# Tuning a minibinder against ferredoxin-3

The starting design is a 74-residue minibinder that lays its fifth strand alongside the first strand of its target, ferredoxin-3 from Desulfitobacteriaceae. All structures and outcomes here come from a prediction model, and real binding may differ.

Target sequence: MIDCRTFGGFSWTPLYVETIDKDKCFGCGRCVKLCVQKCLGLESFEDDEGTERHVAVIVSKDQCIGCQSCGSVCVRKAHTFKAKSA

Starting binder: SEDELIKKLLEAFPKLKDDDDYKIEINIGGKKFTIEAVKEGDVSQIKMRDKKSDKLVAALIFRDGEAFIMIFHN

In silico complex, binder last:
């Protein structure tokens, strides 16, 4: 059970990471560093020009606490979030 | 109590926000907890874990110009 409050005492709803849009992500790694639950990681691939690139991937949804910090830090707005079922 | 956890997080916050990575150990009622801070851009998190179980018990998140509090009832 998670009790979620704002500093003013109002309730808020945790939203859990659902997807990362790989077309928006340029692999900066900020969301990976910020996620202390280690729900995210970086994956390497080679683009059509032979250049190594990185993209954030979801490696463990089970550890997500729903804080949404990864979305807030992402300047590309690559993350989607979903509420858990009861 | 939830109030005590929140109070300890708030007391730690000024010490933690000046560092990118900061970790301290505290004792509450004979139980040991770790408090960790992470900052990236305008987003900051302060998280408290039970040291023995490594389970998260509380978090304070600053994002989008607002402060959010999470209490985990294990």
């Amino acid at each position: 059970m998670i009790d979620c409050r704002t500093f003013g005492g109002f309730s808020w709803t945790p939203l859990y990471v659902e997807t990362i849009d790989k077309d928006k992500c340029f692999g900066c790694g900020r969301c990976v560093k910020l996620c202390v639950q280690k729900c995210l990681g970086l994956e390497s691939f080679e683009d059509d020009e032979g250049t190594e690139r990185h993209v954030a991937v979801i490696v463990s949804k089970d550890q997500c606490i729903g804080c949404q910090s990864c979305g807030s830090v992402c300047v590309r707005k690559a993350h989607t979030f979903k509420a858990k079922s009861a | 109590s939830e109030d005590e956890l929140i109070k300890k997080l708030l007391e730690a916050f000024p010490k933690l926000k000046d560092d990118d990575d900061y970790k301290i150990e505290i004792n509450i009622g004979g139980k040991k907890f770790t408090i960790e801070a992470v900052k990236e851009g305008d987003v900051s998190q302060i998280k408290m874990r039970d040291k023995k179980s490594d389970k998260l018990v509380a978090a304070l998140i600053f994002r989008d110009g607002e402060a959010f509090i999470m209490i985990f009832h294990n």

Binder Ile69, Ile71 and His73 form backbone hydrogen bonds with target Arg5, Asp3 and Met1. Binder strands 2 and 3 cover a neighboring patch around target Leu34 and Val36. Each variant changes the binder and is compared with the reference, the best design so far.

## Variant 1: Val43→Leu and Lys47→Tyr

Problem: In strand 3, Val43 touches target Leu34, Ser69, Ser72 and Val73, while Lys47 touches target Val36. What do leucine and tyrosine do here?

Solution: The variant scores level with the reference and is not kept. Both new side chains retain the old partners, suggesting room for extra bulk but little reward.

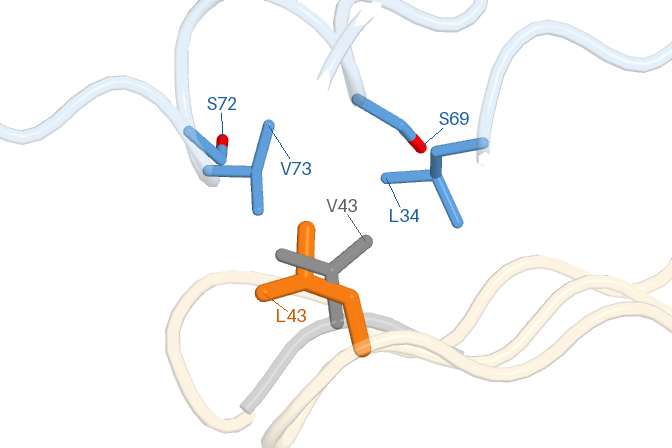
Val43→Leu beside target Leu34, Ser69, Ser72 and Val73, with the old side chain gray, the new one orange and target residues blue. In every panel, a dashed line is a polar contact in that particular model; the text follows the consensus of the predictions, so the two can differ.

## Variant 2: Asp21→Thr

Problem: Asp21 lies in a loop without steady target contact. Does its charge matter?

Solution: By the model, binding is about as likely as before, so Asp21 stays. Threonine also makes no lasting contact, which probably explains the indifference.

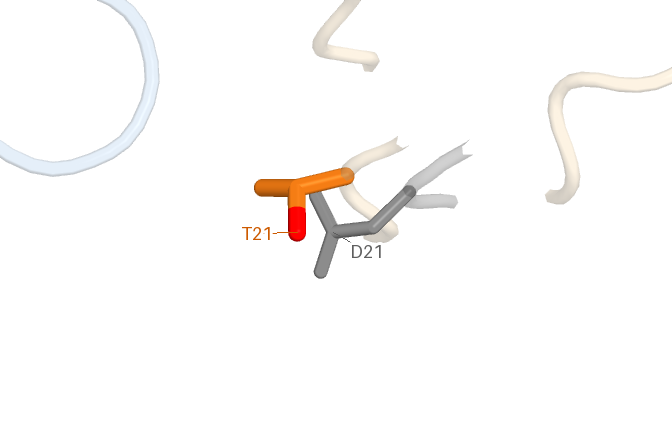
Asp21→Thr, with no target residue near enough to draw.

## Variant 3: Phe72→Trp

Problem: Phe72, in strand 5, rests against target Ile2 and Ile65. How does a larger ring fare?

Solution: Predicted stability is essentially unchanged, and the reference stands. Tryptophan meets the same isoleucines, so either ring seems to cover this hydrophobic spot adequately.

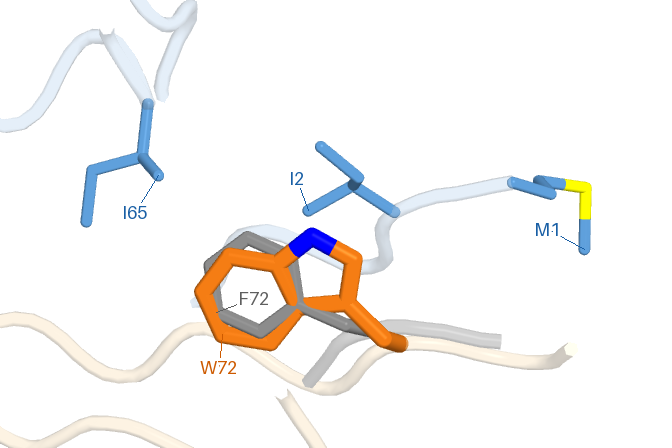
Phe72→Trp beside target Met1, Ile2 and Ile65.

## Variant 4: Glu40→Asp

Problem: Glu40, in strand 2, forms a salt bridge with target Lys33 and touches Arg30, Leu34 and Val73. What follows from shortening it?

Solution: The two designs score about alike, and Glu40 remains. Aspartate pairs with target Arg30 and still touches Val73. Trading one salt bridge for another plausibly comes out even.

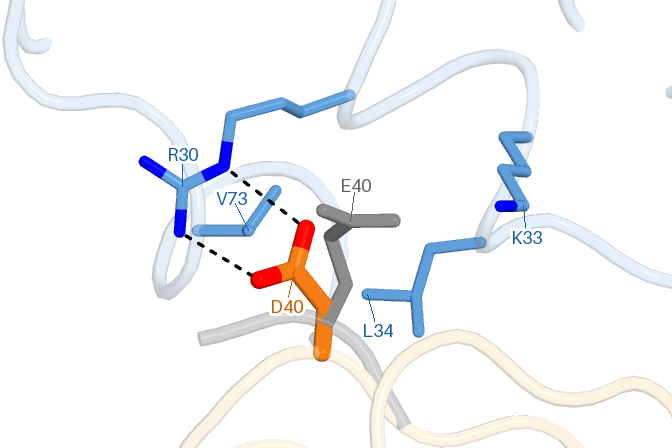
Glu40→Asp beside target Arg30, Lys33, Leu34 and Val73.

## Variant 5: Lys39→Arg

Problem: Lys39, in strand 2, has no regular partner on the target. Does arginine make a difference?

Solution: The model finds binding neither more nor less likely, and the change is dropped. Arginine only grazes target Lys33 and Leu34, apparently too lightly to matter.

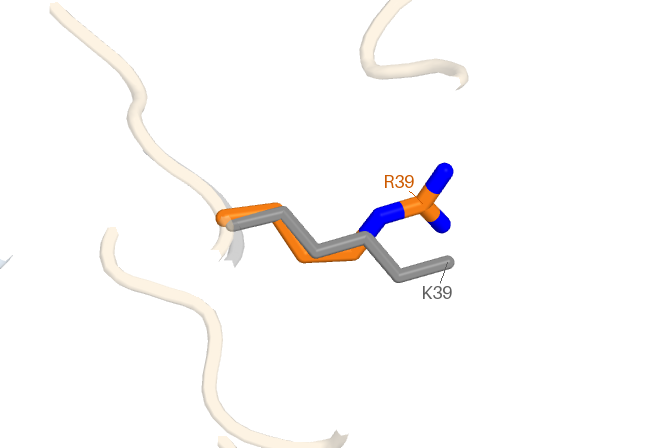
Lys39→Arg, with no target residue within drawing range.

## Variant 6: Phe68→Asp

Problem: Phe68, in strand 5, lies against target Thr6 and Trp12. What happens with a small acid in its place?

Solution: The change is predicted to destabilize the complex and is rejected. The model cannot place this binder reliably, so its contacts are unknown. A likely cause is that aspartate removes aromatic packing and brings a charge to a largely nonpolar surface.

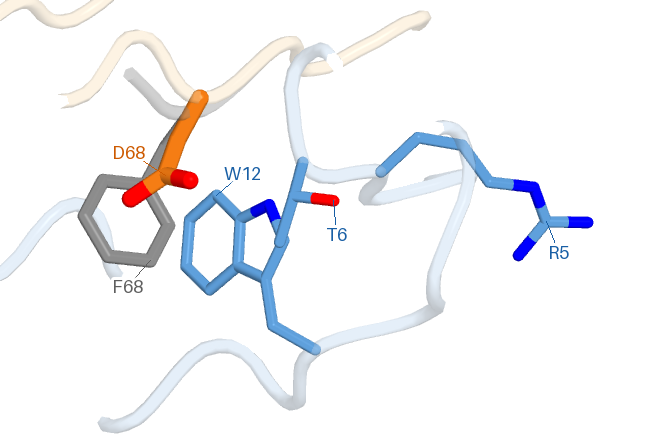
Phe68→Asp beside target Arg5, Thr6 and Trp12.

## Variant 7: Ile69→Leu

Problem: In strand 5, Ile69 packs against target Arg5 and Phe7, and its backbone hydrogen-bonds to Arg5 and Trp12. Does side-chain branching matter?

Solution: The variant scores on a par with the reference, which stays. Leucine loses the packing but keeps both hydrogen bonds, suggesting that the backbone does the main work here.

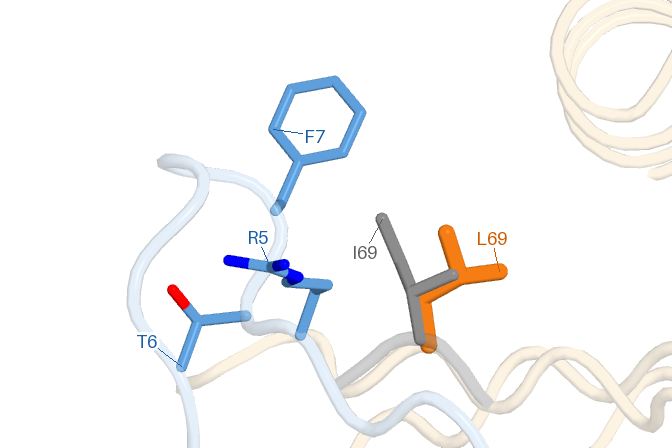
Ile69→Leu beside target Arg5, Thr6 and Phe7.

## Variant 8: Val43→Ile and Phe72→Tyr

Problem: Val43 contacts target Leu34, Ser69, Ser72 and Val73, and Phe72 contacts target Ile2 and Ile65. What comes of adding a carbon to one and a hydroxyl to the other?

Solution: This pair is less likely to bind, by the model, and is discarded. Ile43 keeps its partners, but Tyr72 loses target Ile65, and binder Met70 loses target Cys67. The hydroxyl may suit this nonpolar spot poorly, though neither change is tested alone.

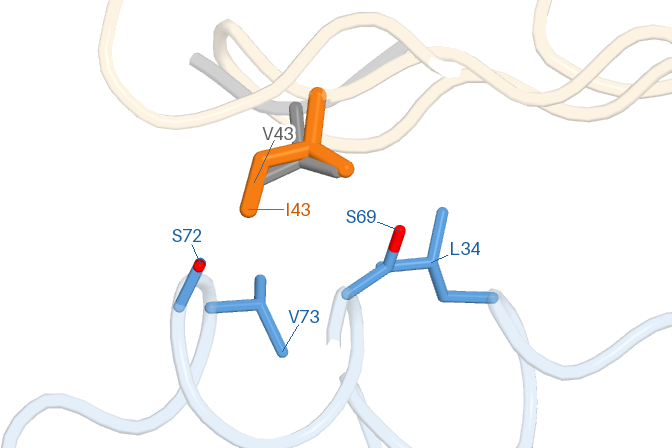
Val43→Ile beside target Leu34, Ser69, Ser72 and Val73.

## Variant 9: Glu66→Ala

Problem: Glu66, in strand 5, only brushes target Thr6. What does trimming it to alanine do?

Solution: Predicted stability holds steady, and Glu66 is retained. Alanine has no persistent contact. Elsewhere, binder Glu2 gains a salt bridge with target Arg5 while binder Phe68 leaves target Thr6, shifts that may offset each other.

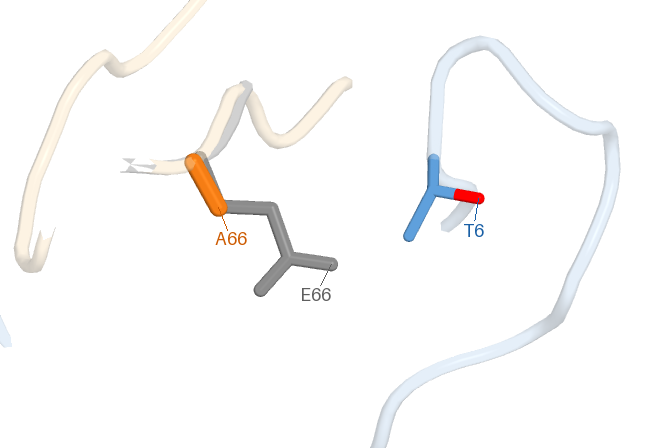
Glu66→Ala beside target Thr6.

## Variant 10: Leu10→Trp

Problem: Leu10, in helix 1, leans on target Phe7. How does an aromatic side chain compare?

Solution: It scores much the same and is not adopted. Tryptophan touches only the same phenylalanine, so its added surface appears to go unused.

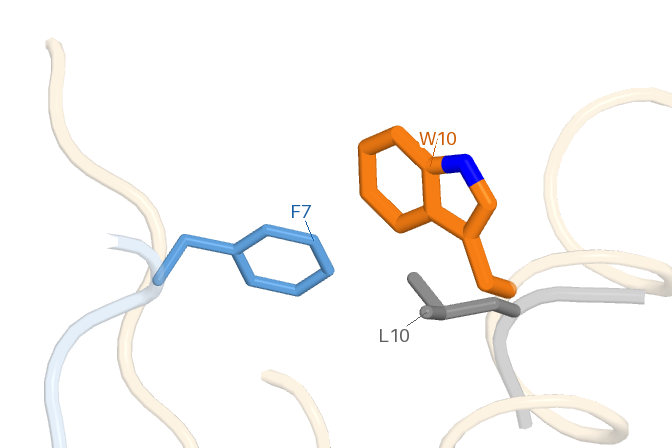
Leu10→Trp beside target Phe7.

## Variant 11: Val38→Ala and Glu66→Ser

Problem: Val38, in strand 2, meets target Leu34 and Val36, while Glu66 skims target Thr6. What if both shrink?

Solution: The modelled likelihood of binding hardly moves, leaving the reference in place. Ala38 keeps target Leu34 but loses Val36, and Ser66 has no steady partner. The lost contacts seem dispensable in this combination.

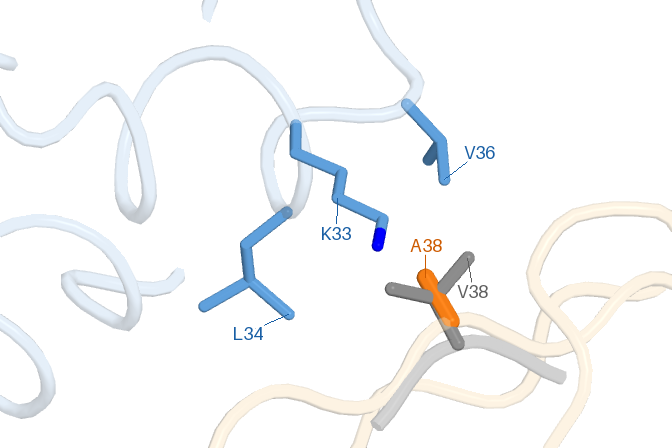
Val38→Ala beside target Lys33, Leu34 and Val36.

## Variant 12: Lys47→Val

Problem: Lys47 reaches from strand 3 to target Val36. What does a short, branched side chain do there?

Solution: The variant scores above the reference and replaces it. Val47 still touches target Val36, which binder Glu36 and Gln45 now also contact. Gln45 moves its hydrogen bond from target Ser69 to the backbone of target Val36.

Compact, strand-favoring valine probably lets its neighbors settle around this hydrophobic residue. Removing the charge may not suffice, since bulky tyrosine, tried alongside Val43→Leu, brings no gain.

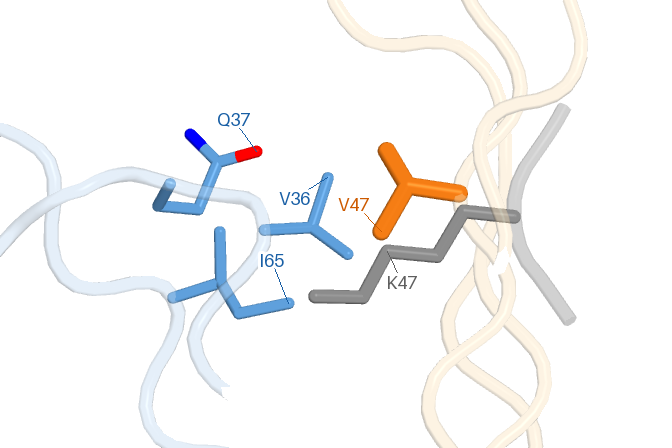
Lys47→Val beside target Val36, Gln37 and Ile65.

## Variant 13: Asp19→Gly and Gln45→Leu

Problem: Asp19, in a loop, makes glancing contact with target Lys33. Gln45, in strand 3, touches target Val36 and hydrogen-bonds to its backbone. How does the design fare without these polar side chains?

Solution: Together the changes are predicted to stabilize the complex, and this becomes the reference. Leu45 packs against target Val36 and Cys67, binder Ile61 gains target Trp12, and Gly19 has no steady contact. Added hydrophobic packing may outweigh the lost hydrogen bond, but the two changes cannot be credited separately.

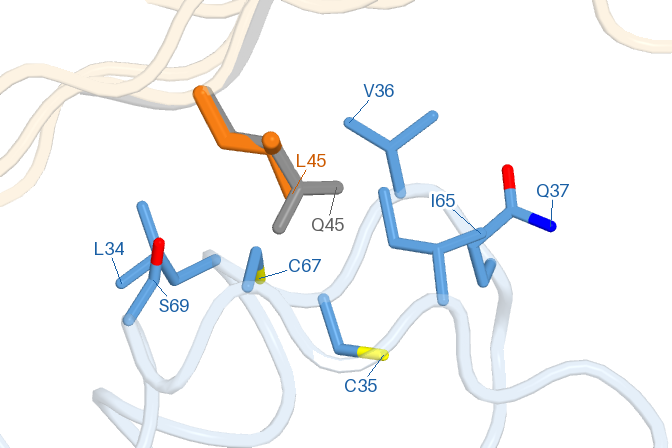
Gln45→Leu among target Leu34, Cys35, Val36, Gln37, Ile65, Cys67 and Ser69.

## Variant 14: Glu40→Asp

Problem: In the current reference, Glu40 touches target Lys33 and Leu34 without a salt bridge. What does aspartate do in this setting?

Solution: By the model, the variant is more likely to bind, and it takes over as the reference. Asp40 pairs with target Arg30 and touches Val73, just as in variant 4. There it replaces a salt bridge, whereas here it adds one, which probably explains the different outcomes.

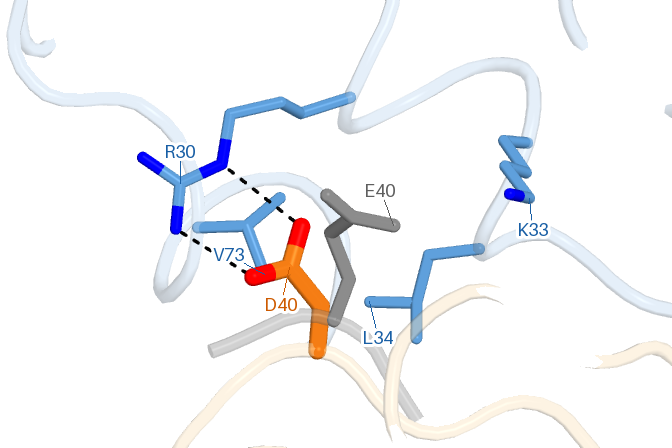
Glu40→Asp near target Arg30, Lys33, Leu34 and Val73.

## Variant 15: Lys23→Thr and Ala67→Gly

Problem: Lys23, in strand 1, has no steady target contact. Ala67, in strand 5, packs against target Phe7 and shares a backbone hydrogen bond with it. What do threonine and glycine do?

Solution: The pair scores below the reference and is set aside. Thr23 remains out of contact, while Gly67 keeps the hydrogen bond but loses the packing. That makes glycine the likelier cause, though this variant alone cannot show it.

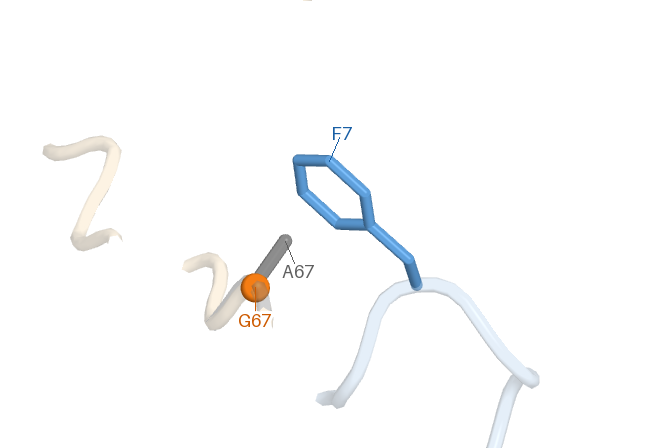
Ala67→Gly beside target Phe7.

## Variant 16: Ala67→Gly

Problem: Ala67 meets target Phe7 through both its methyl group and its backbone. What does glycine do when Lys23 is left alone?

Solution: The single change is predicted to destabilize the complex, so Ala67 stays. Again the hydrogen bond survives and the packing disappears. Glycine is therefore enough to cause a drop, probably through lost contact with the ring and a more flexible strand.

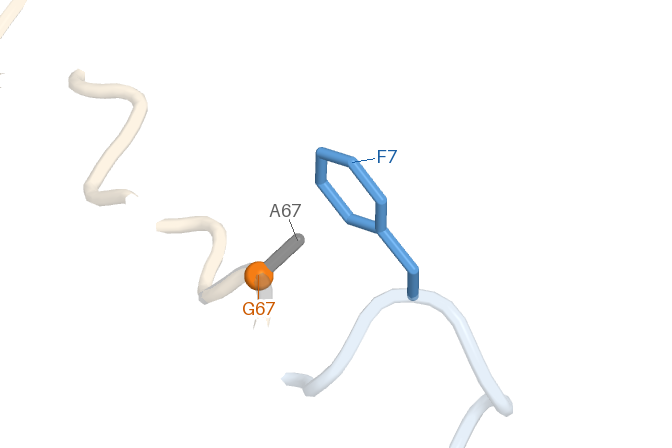
Ala67→Gly next to target Phe7.

## What this target wants from a binder

The best design is variant 14, carrying Asp19→Gly, Glu40→Asp, Gln45→Leu and Lys47→Val. It scores far above the start, and its interface is predicted with confidence.

Final binder: SEDELIKKLLEAFPKLKDGDDYKIEINIGGKKFTIEAVKDGDVSLIVMRDKKSDKLVAALIFRDGEAFIMIFHN

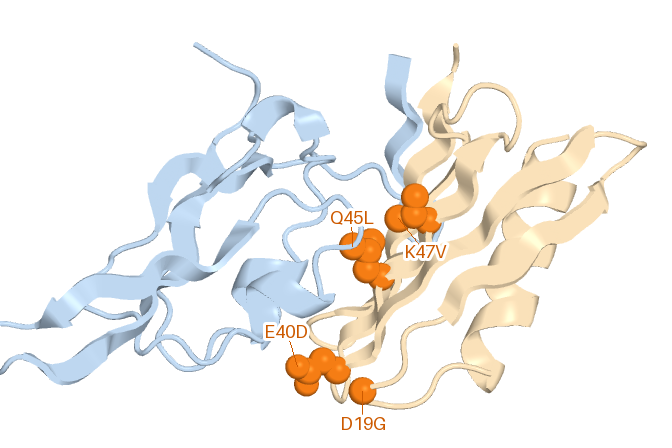
The final complex, with the target pale blue, the binder pale orange and side chains that differ from the start as orange spheres.

The predictions favor an edge strand whose backbone pairs with target Met1, Asp3, Arg5 and Phe7, supported by nonpolar side chains. Binder Ala67 covers target Phe7, binder Phe68 meets target Thr6 and Trp12, and phenylalanine or tryptophan at binder position 72 spans target Ile2 and Ile65.

Around target Val36 and Cys67, the model favors aliphatic residues: binder Val47, and binder Leu45 as tested together with Gly19. With these in place, it prefers a short acid at binder position 40, facing target Arg30. Binder Arg49, Arg63 and Asp64 hydrogen-bond to target Gln37, Cys67 and Ser72, respectively, but their importance is untested.

The predictions argue against aspartate at binder position 68, glycine at 67, and Ile43 combined with Tyr72. They show little benefit from enlarging a side chain that only meets the same partners, or from the single changes tried at the fringe of the interface.